User: A glutamate flanked by leucines and an isoleucine stands out on a helical face of Avd, a bacterial diversity-generating retroelement protein. What suits this site in a nanobody?

Target: MSNKEIKIIPVLYDLILWYSPKISQYPKKFKYTIGDRITNSMLEILETVIEAKYSSDQKSDFLRKANLHLEKLRFLVRLSKDLQCISIKSFEYAANKINEIGRMIGGWEKYSRQKENGQKI

Starting nanobody: DVQLVESGGGVVQPGGSLRLSCVASGYPVSKPLMGWYRQAPGKEREKVAHILSNGITSYADSAKGRFTISRDESKNTVYLQMNSLRPEDTAAYYCRAIDVEKEAFYWGQGTLVTVSS

The two are predicted to dock like this:
């Protein structure tokens, strides 16, 4: 089991807890639109990664789904910075954590896909 | 061991209200990510509402403005207040905890909500 699997869920949960108060400070016109979508995307990634952990033969499918939600999150966080809902410093921190999570999901997906393809053969 | 027990389901007319309760044992409700899910006959289970350990809540689009998730740490209970109920809200409702440290889900047994005239 790779060290990356061990780190994804704690890192993601810490990001969720770090980011959620910032959404509370968004201007009202963005809080219940962009803010809600950020929250939902982060929760979806967390749930999908846990599902992947417990999947015996579909880990790569769950991890590809998680990666799609991560790309949505990346866009919404950048949009939040461009709309001045978060500071440049907060954006840089969030972007770095999203990149860290993305590398872990991508590595785990690749490993899982190769293992699953070998089993099919 | 962790147990989640839902209650408060029943039959109600359209426009009515219900409050669901999820009593936890073996685990404080403030520690995990707590949420409500529902499954209507012939449909996939779907998210309804979540409450984070820091108290921040989120809702599915179908629940926004009508449903409120809350918790009472002294009773170790999470609630779902459901107002302005519609026939499409008819489902089995499930409480779920996400334990981040154990990286696991815990589910309740469900409570049935039927909205009909």
């Amino acid at each position: 089991m790779s060290n990356k699997e061990i780190k994804i869920i704690p890192v993601l949960y810490d990001l969720i807890l770090w980011y959620s108060p910032k959404i509370s400070q968004y201007p009202k016109k963005f809080k219940y639109t962009i803010g809600d979508r950020i929250t939902n995307s982060m929760l979806e990634i967390l749930e999908t990664v846990i599902e992947a952990k417990y999947s015996s033969d579909q880990k790569s499918d769950f991890l590809r789904k998680a990666n799609l939600h991560l790309e949505k999150l990346r866009f919404l966080v950048r949009l939040s910075k461009d709309l001045q809902c978060i500071s440049i410093k907060s954006f840089e921190y969030a972007a770095n954590k999203i990149n860290e999570i993305g590398r872990m999901i991508g590595g785990w997906e690749k490993y899982s896909r190769q293992k699953e393809n070998g089993q099919k053969i | 061991d962790v147990q989640l027990v839902e209650s408060g389901g029943g039959v109600v007319q359209p426009g009515g209200s219900l409050r669901l309760s999820c009593v936890a044992s073996g685990y404080p409700v403030s520690k995990p990510l707590m949420g409500w899910y529902r499954q209507a006959p012939g449909k996939e289970r779907e998210k309804v509402a979540h409450i984070l350990s820091n108290g921040i809540t989120s809702y599915a689009d179908s629940a926004k403005g009508r449903f409120t998730i809350s918790r009472d740490e002294s009773k170790n209970t999470v609630y779902l207040q459901m107002n302005s109920l519609r026939p499409e809200d008819t489902a089995a409702y499930y409480c779920r905890a996400i334990d981040v440290e154990k990286e696991a889900f815990y589910w309740g047994q469900g409570t049935l909500v039927t909205v009909s005239s």

Expert: That is target Glu47, which forms salt bridges with binder Lys47 and Arg96, numbering sequentially along each chain. All structures and binding effects here are computed, not measured.

User: Is a candidate with phenylalanine in place of both binder Tyr59 and Arg96 predicted to strengthen or weaken binding?

Expert: Tyr59 grazes target Asn40, and Arg96 pairs with target Glu47. Predicted binding weakens greatly. No reliable bound structure emerges, so the lost charge pair is only a suspected cause.

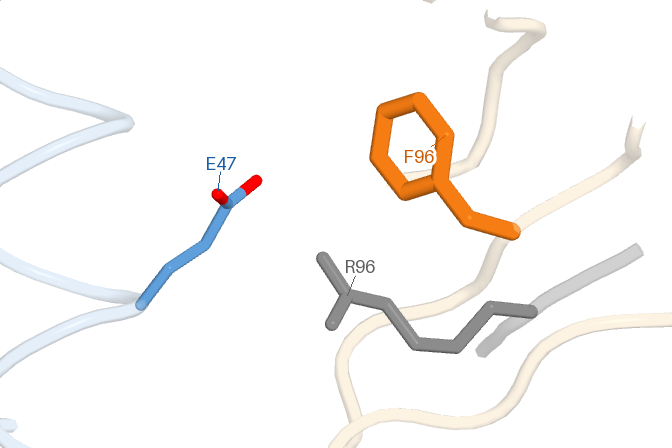
Phenylalanine in place of Arg96 near target Glu47, with the old side chain gray, the new orange and the target blue. Each close-up shows one of several predicted models, with close polar atoms joined by dashes; some don't hold up in repeat predictions, and the text doesn't count them.

User: With proline in place of Ser58 and methionine in place of Tyr59, does binding go down?

Expert: Both CDR2 residues skim target Asn40, Ser58 also Thr39 and Leu43. No, predicted binding stays level. Pro58 rests on target Thr39 and Met59 has no lasting contact, suggesting the tyrosine ring is dispensable. The starting design remains the parent sequence.

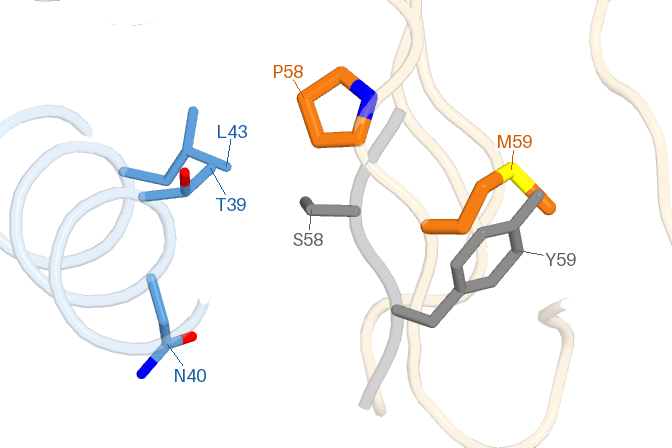
Proline and methionine in place of Ser58 and Tyr59, near target Thr39 and Asn40.

User: Would asparagine in place of Leu33 and tyrosine in place of Arg96 bind better or worse than the parent sequence?

Expert: Leu33, in CDR1, touches target Leu43, while Arg96, in CDR3, bridges to target Glu47. The prediction is far worse. Asn33 hydrogen-bonds to target Tyr13, but Tyr96 hardly reaches Glu47. The new bond probably cannot repay the lost packing and charge pairing.

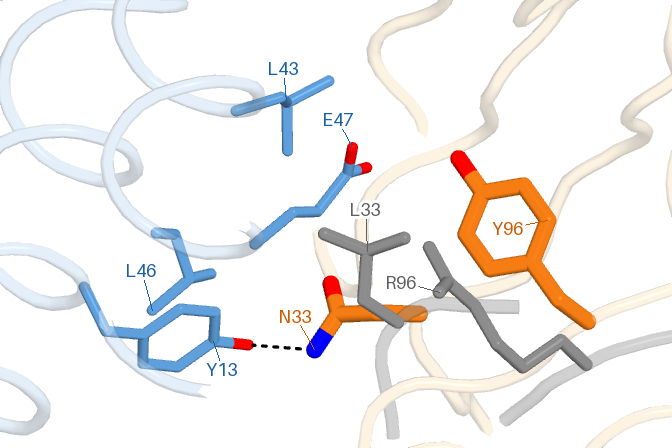
Asparagine and tyrosine in place of Leu33 and Arg96, near target Tyr13 and Glu47.

User: Do arginine in place of Ala104 and tyrosine in place of Phe105 strengthen or weaken binding?

Expert: In CDR3, Ala104 brushes target Ile50 and Tyr54, and Phe105 covers target Glu47, Ile50 and Glu51. The substitutions are predicted to weaken it. Arg104 leans on Tyr54, but Tyr105 loses Glu47, perhaps because its hydroxyl shifts the ring.

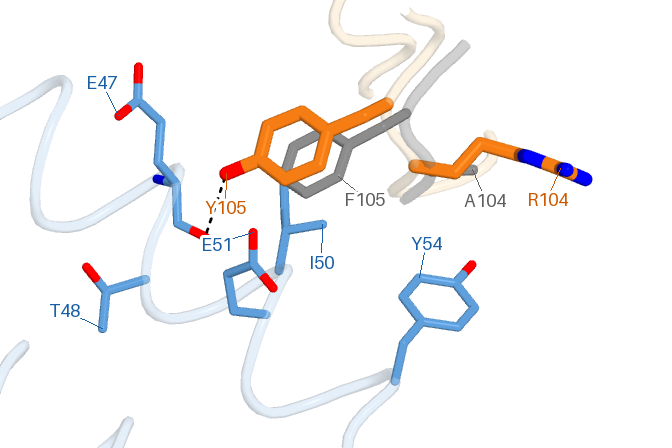
Arginine and tyrosine in place of Ala104 and Phe105, near target Glu47, Ile50 and Tyr54.

User: Does binding drop with leucine in place of Ile56 and glutamate in place of Ser58?

Expert: Ile56 lies against target Ser20 and Pro21, and Ser58 makes only glancing contacts. Yes, predicted binding drops. Leu56 loses Pro21, while Glu58 meets target Thr39 but approaches target Asp36, which likely repels it.

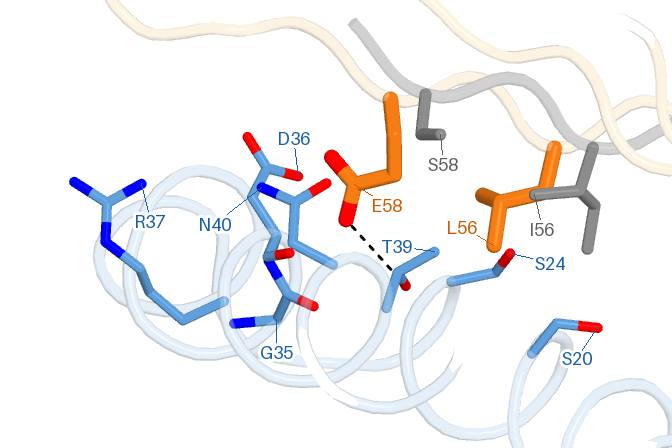
Leucine and glutamate in place of Ile56 and Ser58, near target Ser20 and Asp36.

User: Would a candidate with phenylalanine in place of Ile56 and lysine in place of Arg96 bind better or worse?

Expert: Ile56 touches target Ser20 and Pro21, and Arg96 lies along target Glu47. It is predicted to bind better and becomes the parent sequence. Phe56 extends to target Ser24, while Lys96 keeps the salt bridge. The ring's wider coverage plausibly helps, though neither substitution is tested alone.

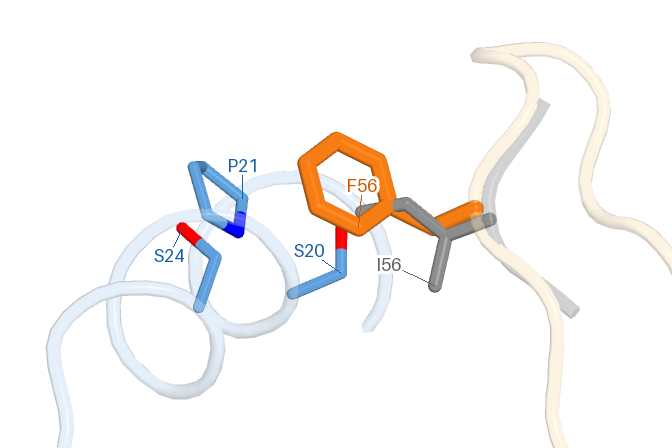
Phenylalanine in place of Ile56, near target Ser20, Pro21 and Ser24.

User: Is binding stronger or weaker with proline in place of Leu52, tyrosine in place of Ser53 and glycine in place of Ala104?

Expert: Leu52 contacts target Ile16 and Leu17, Ser53 hydrogen-bonds to target Tyr13, and Ala104 skims target Ile50 and Tyr54. Modelled binding is much weaker. Pro52 loses its hold, and Tyr53 trades the hydrogen bond for contact with Leu17. Binder Phe56 also leaves target Pro21, so CDR2 may be distorted.

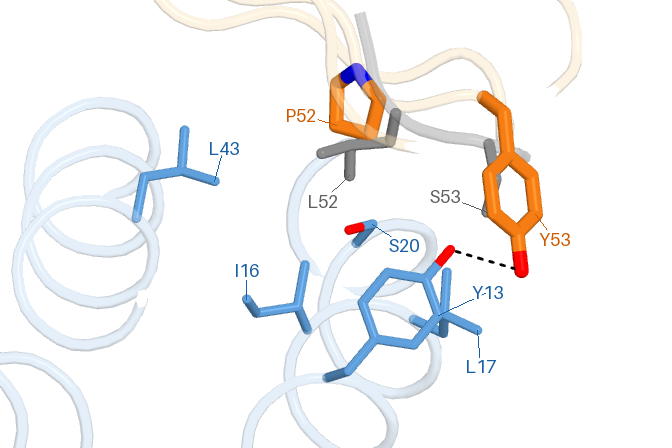
Proline and tyrosine in place of Leu52 and Ser53, near target Tyr13, Ile16 and Leu17.

User: Does binding fall with tyrosine in place of Leu33, glutamine in place of Leu52 and methionine in place of Val100?

Expert: Leu33 meets target Leu43, Leu52 target Ile16 and Leu17, and Val100 target Tyr13. Yes, predicted binding falls sharply. Tyr33 keeps Leu43 and Met100 adds target Ile9 and Leu46, but Gln52 takes over binder Asn54's hydrogen bond to target Ser20. Abandoning the hydrophobic patch at Ile16 is a likely cost.

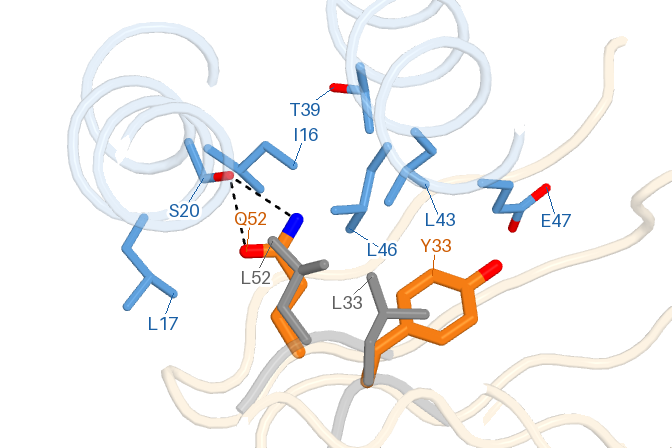
Tyrosine and glutamine in place of Leu33 and Leu52, near target Ile16, Ser20 and Leu43.

User: Would glutamine in place of Glu103 and aspartate in place of Ala104 do better or worse than the parent sequence?

Expert: Glu103 touches target Ile9 and pairs with target Lys53, while Ala104 scarcely reaches target Tyr54. Predicted binding is better, and both substitutions carry forward. Gln103 hydrogen-bonds to Lys53 and the backbone of target Ile6, and Asp104 settles against Tyr54. Together these seem to outweigh the lost salt bridge.

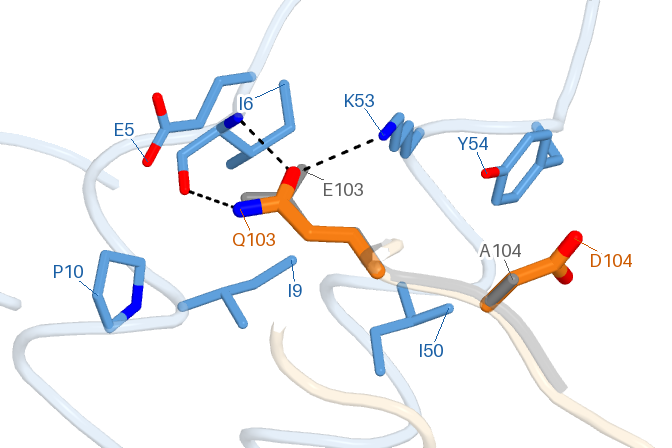
Glutamine and aspartate in place of Glu103 and Ala104, near target Ile6, Lys53 and Tyr54.

User: Does leucine in place of both His50 and Ser58, with serine in place of Val100, strengthen or weaken binding?

Expert: Those residues touch target Leu43, Thr39 and Tyr13, respectively. This candidate is predicted to weaken it greatly. The contacts persist, and Leu58 adds target Asp36 and Asn40, but binder Asp61 loses its salt bridge to target Arg37. Bulk at 58 may displace the neighbouring framework.

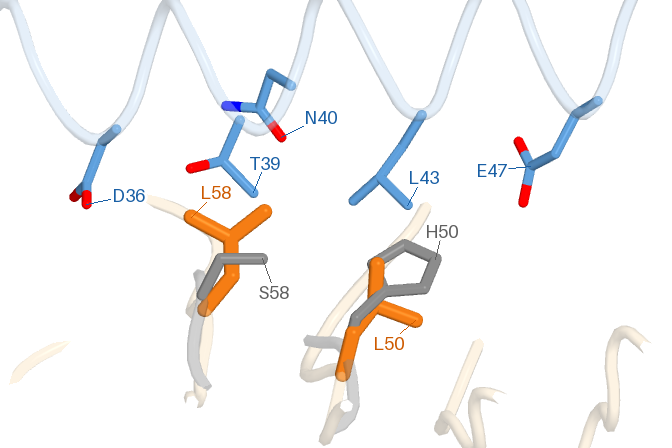
Leucine in place of His50 and Ser58, near target Asp36, Thr39 and Leu43.

User: Does binding decline with phenylalanine in place of Leu33, histidine in place of Lys96 and threonine in place of Asp104?

Expert: Leu33 now only grazes target Leu43 and Leu46, Lys96 pairs with target Glu47, and Asp104 meets target Tyr54. No, computed binding holds level, and the parent sequence stays. Phe33 spreads across both leucines and target Tyr13, Ile16 and Leu17. Thr104 keeps Tyr54, and His96 touches Glu47 without a salt bridge. Added packing may offset the lost charge.

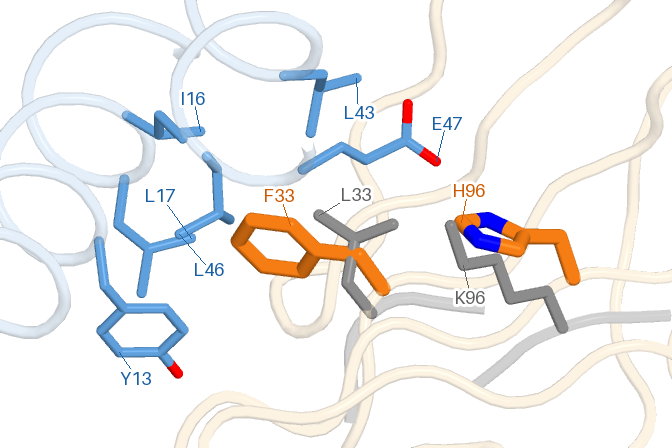
Phenylalanine and histidine in place of Leu33 and Lys96, near target Tyr13, Leu43 and Glu47.

User: Would leucine in place of Phe56 and tyrosine in place of Gln103 bind better or worse?

Expert: Phe56 spans target Ser20, Pro21 and Ser24, and Gln103 hydrogen-bonds to target Ile6 and Lys53. Far worse, by prediction. Leu56 retains only Ser20, and Tyr103 reaches target Pro10 but loses the side-chain hydrogen bonds. Either loss could matter.

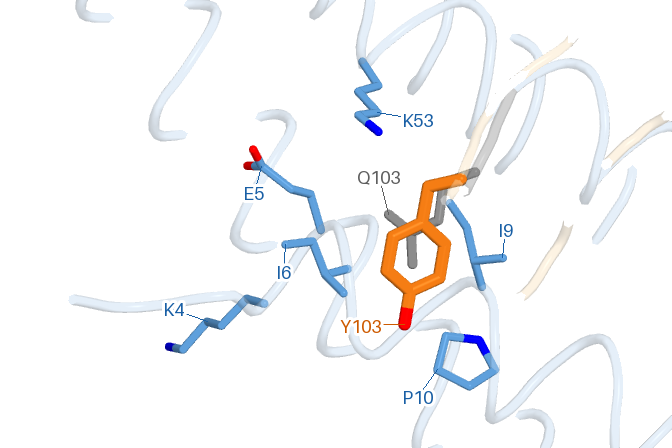
Tyrosine in place of Gln103, near target Ile6, Pro10 and Lys53.

User: Is binding stronger or weaker with valine in place of Leu52, aspartate in place of Ser58 and leucine in place of Phe105?

Expert: Leu52 sits on target Ile16, Ser58 on target Thr39, and Phe105 on target Glu47, Ile50 and Glu51. Expected binding is much weaker. Asp58 adds target Leu43, but Val52 hardly reaches Ile16 and Leu105 keeps only Ile50. The smaller hydrophobic side chains probably leave gaps.

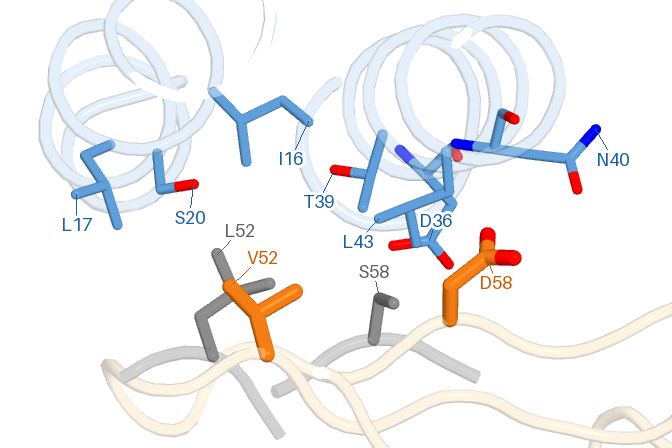
Valine and aspartate in place of Leu52 and Ser58, near target Ile16, Thr39 and Leu43.

User: With phenylalanine in place of Leu33 and leucine in place of Phe105, does binding go down?

Expert: Leu33 skims target Leu43 and Leu46, while Phe105 covers target Glu47, Ile50 and Glu51. Yes, predicted binding goes down. Phe33 meets only Leu43 this time, Leu105 only Ile50, and binder Lys47 loses its salt bridges to target Glu44 and Glu47. The ring at 105 may help seat this region.

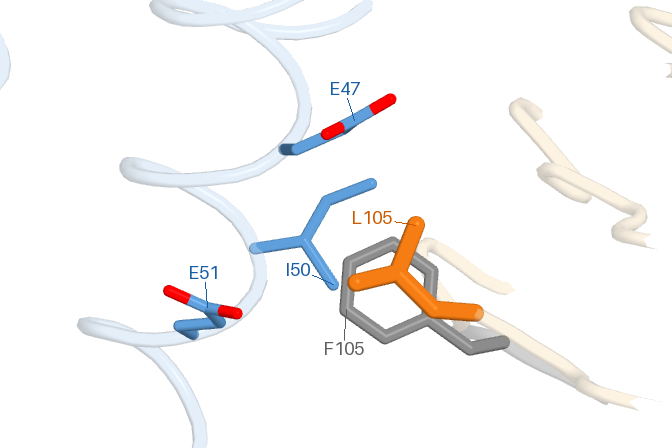
Leucine in place of Phe105, near target Glu47, Ile50 and Glu51.

User: Would tryptophan in place of Phe56 and aspartate in place of Gln103 fare better or worse than the parent sequence?

Expert: Phe56 rests on target Ser20, Pro21 and Ser24, and Gln103 bonds to target Ile6 and Lys53. Predicted binding is far worse. Tryptophan may be too bulky or aspartate too short, but there is no dependable structure to explain it.

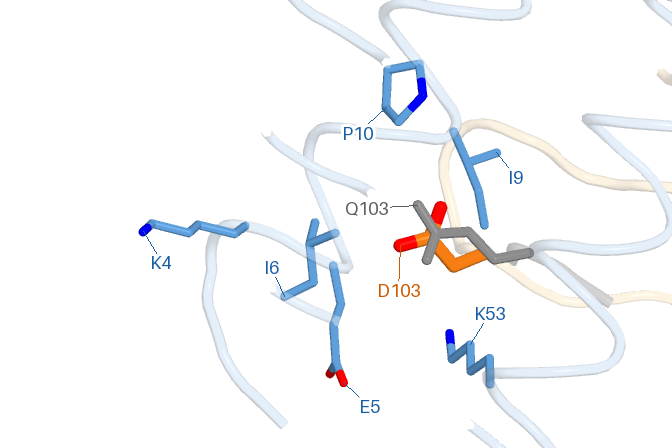
Aspartate in place of Gln103, near target Ile6 and Lys53.

User: Do proline in place of Ser53, alanine in place of Ser58 and glutamate in place of Gln103 strengthen or weaken binding?

Expert: Ser53 hydrogen-bonds to target Tyr13, Ser58 touches target Thr39, and Gln103 bonds to target Ile6 and Lys53. The substitutions are predicted to strengthen it, and all are kept. Pro53 lies against Tyr13, Ala58 adds target Asp36, and Glu103 restores the Lys53 salt bridge. Together these apparently outweigh binder Lys64's lost salt bridge to Asp36.

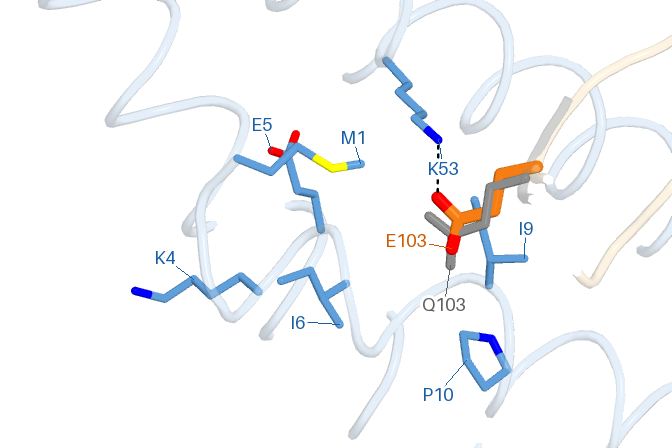
Glutamate in place of Gln103, near target Ile9 and Lys53.

User: Which candidate is best overall?

Expert: That one, predicted to bind far better than the start. It carries Pro53, Phe56, Ala58, Lys96 and Asp104, with Glu103 restored.

Final nanobody: DVQLVESGGGVVQPGGSLRLSCVASGYPVSKPLMGWYRQAPGKEREKVAHILPNGFTAYADSAKGRFTISRDESKNTVYLQMNSLRPEDTAAYYCKAIDVEKEDFYWGQGTLVTVSS

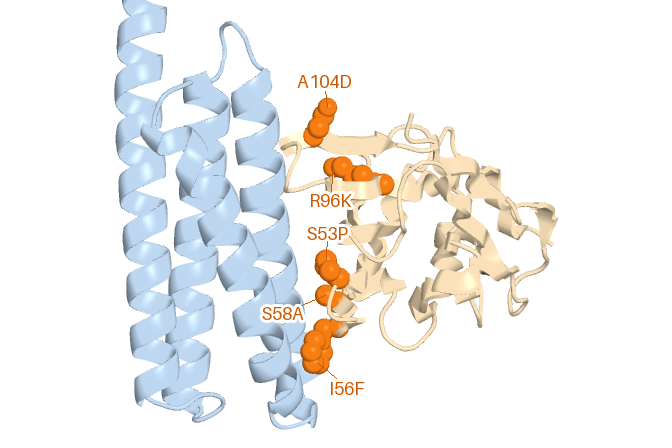
The final complex, with the target pale blue, the binder pale orange and side chains that differ from the start as orange spheres.

User: What does this target want from a binder?

Expert: The predictions favor positive charges at binder positions 47 and 96 facing target Glu47, with phenylalanine at 105 alongside. In CDR2 they favor leucine at 52 on target Ile16, phenylalanine at 56 over target Pro21, and compact residues at 53 and 58. In CDR3, glutamate or glutamine at 103 suits target Lys53, with aspartate at 104 against target Tyr54.

They disfavor phenylalanine or tyrosine at 96, shorter or polar residues at 52, leucine at 56 or 105, and acidic or bulky residues at 58. Since every candidate combines substitutions, each preference is an inference.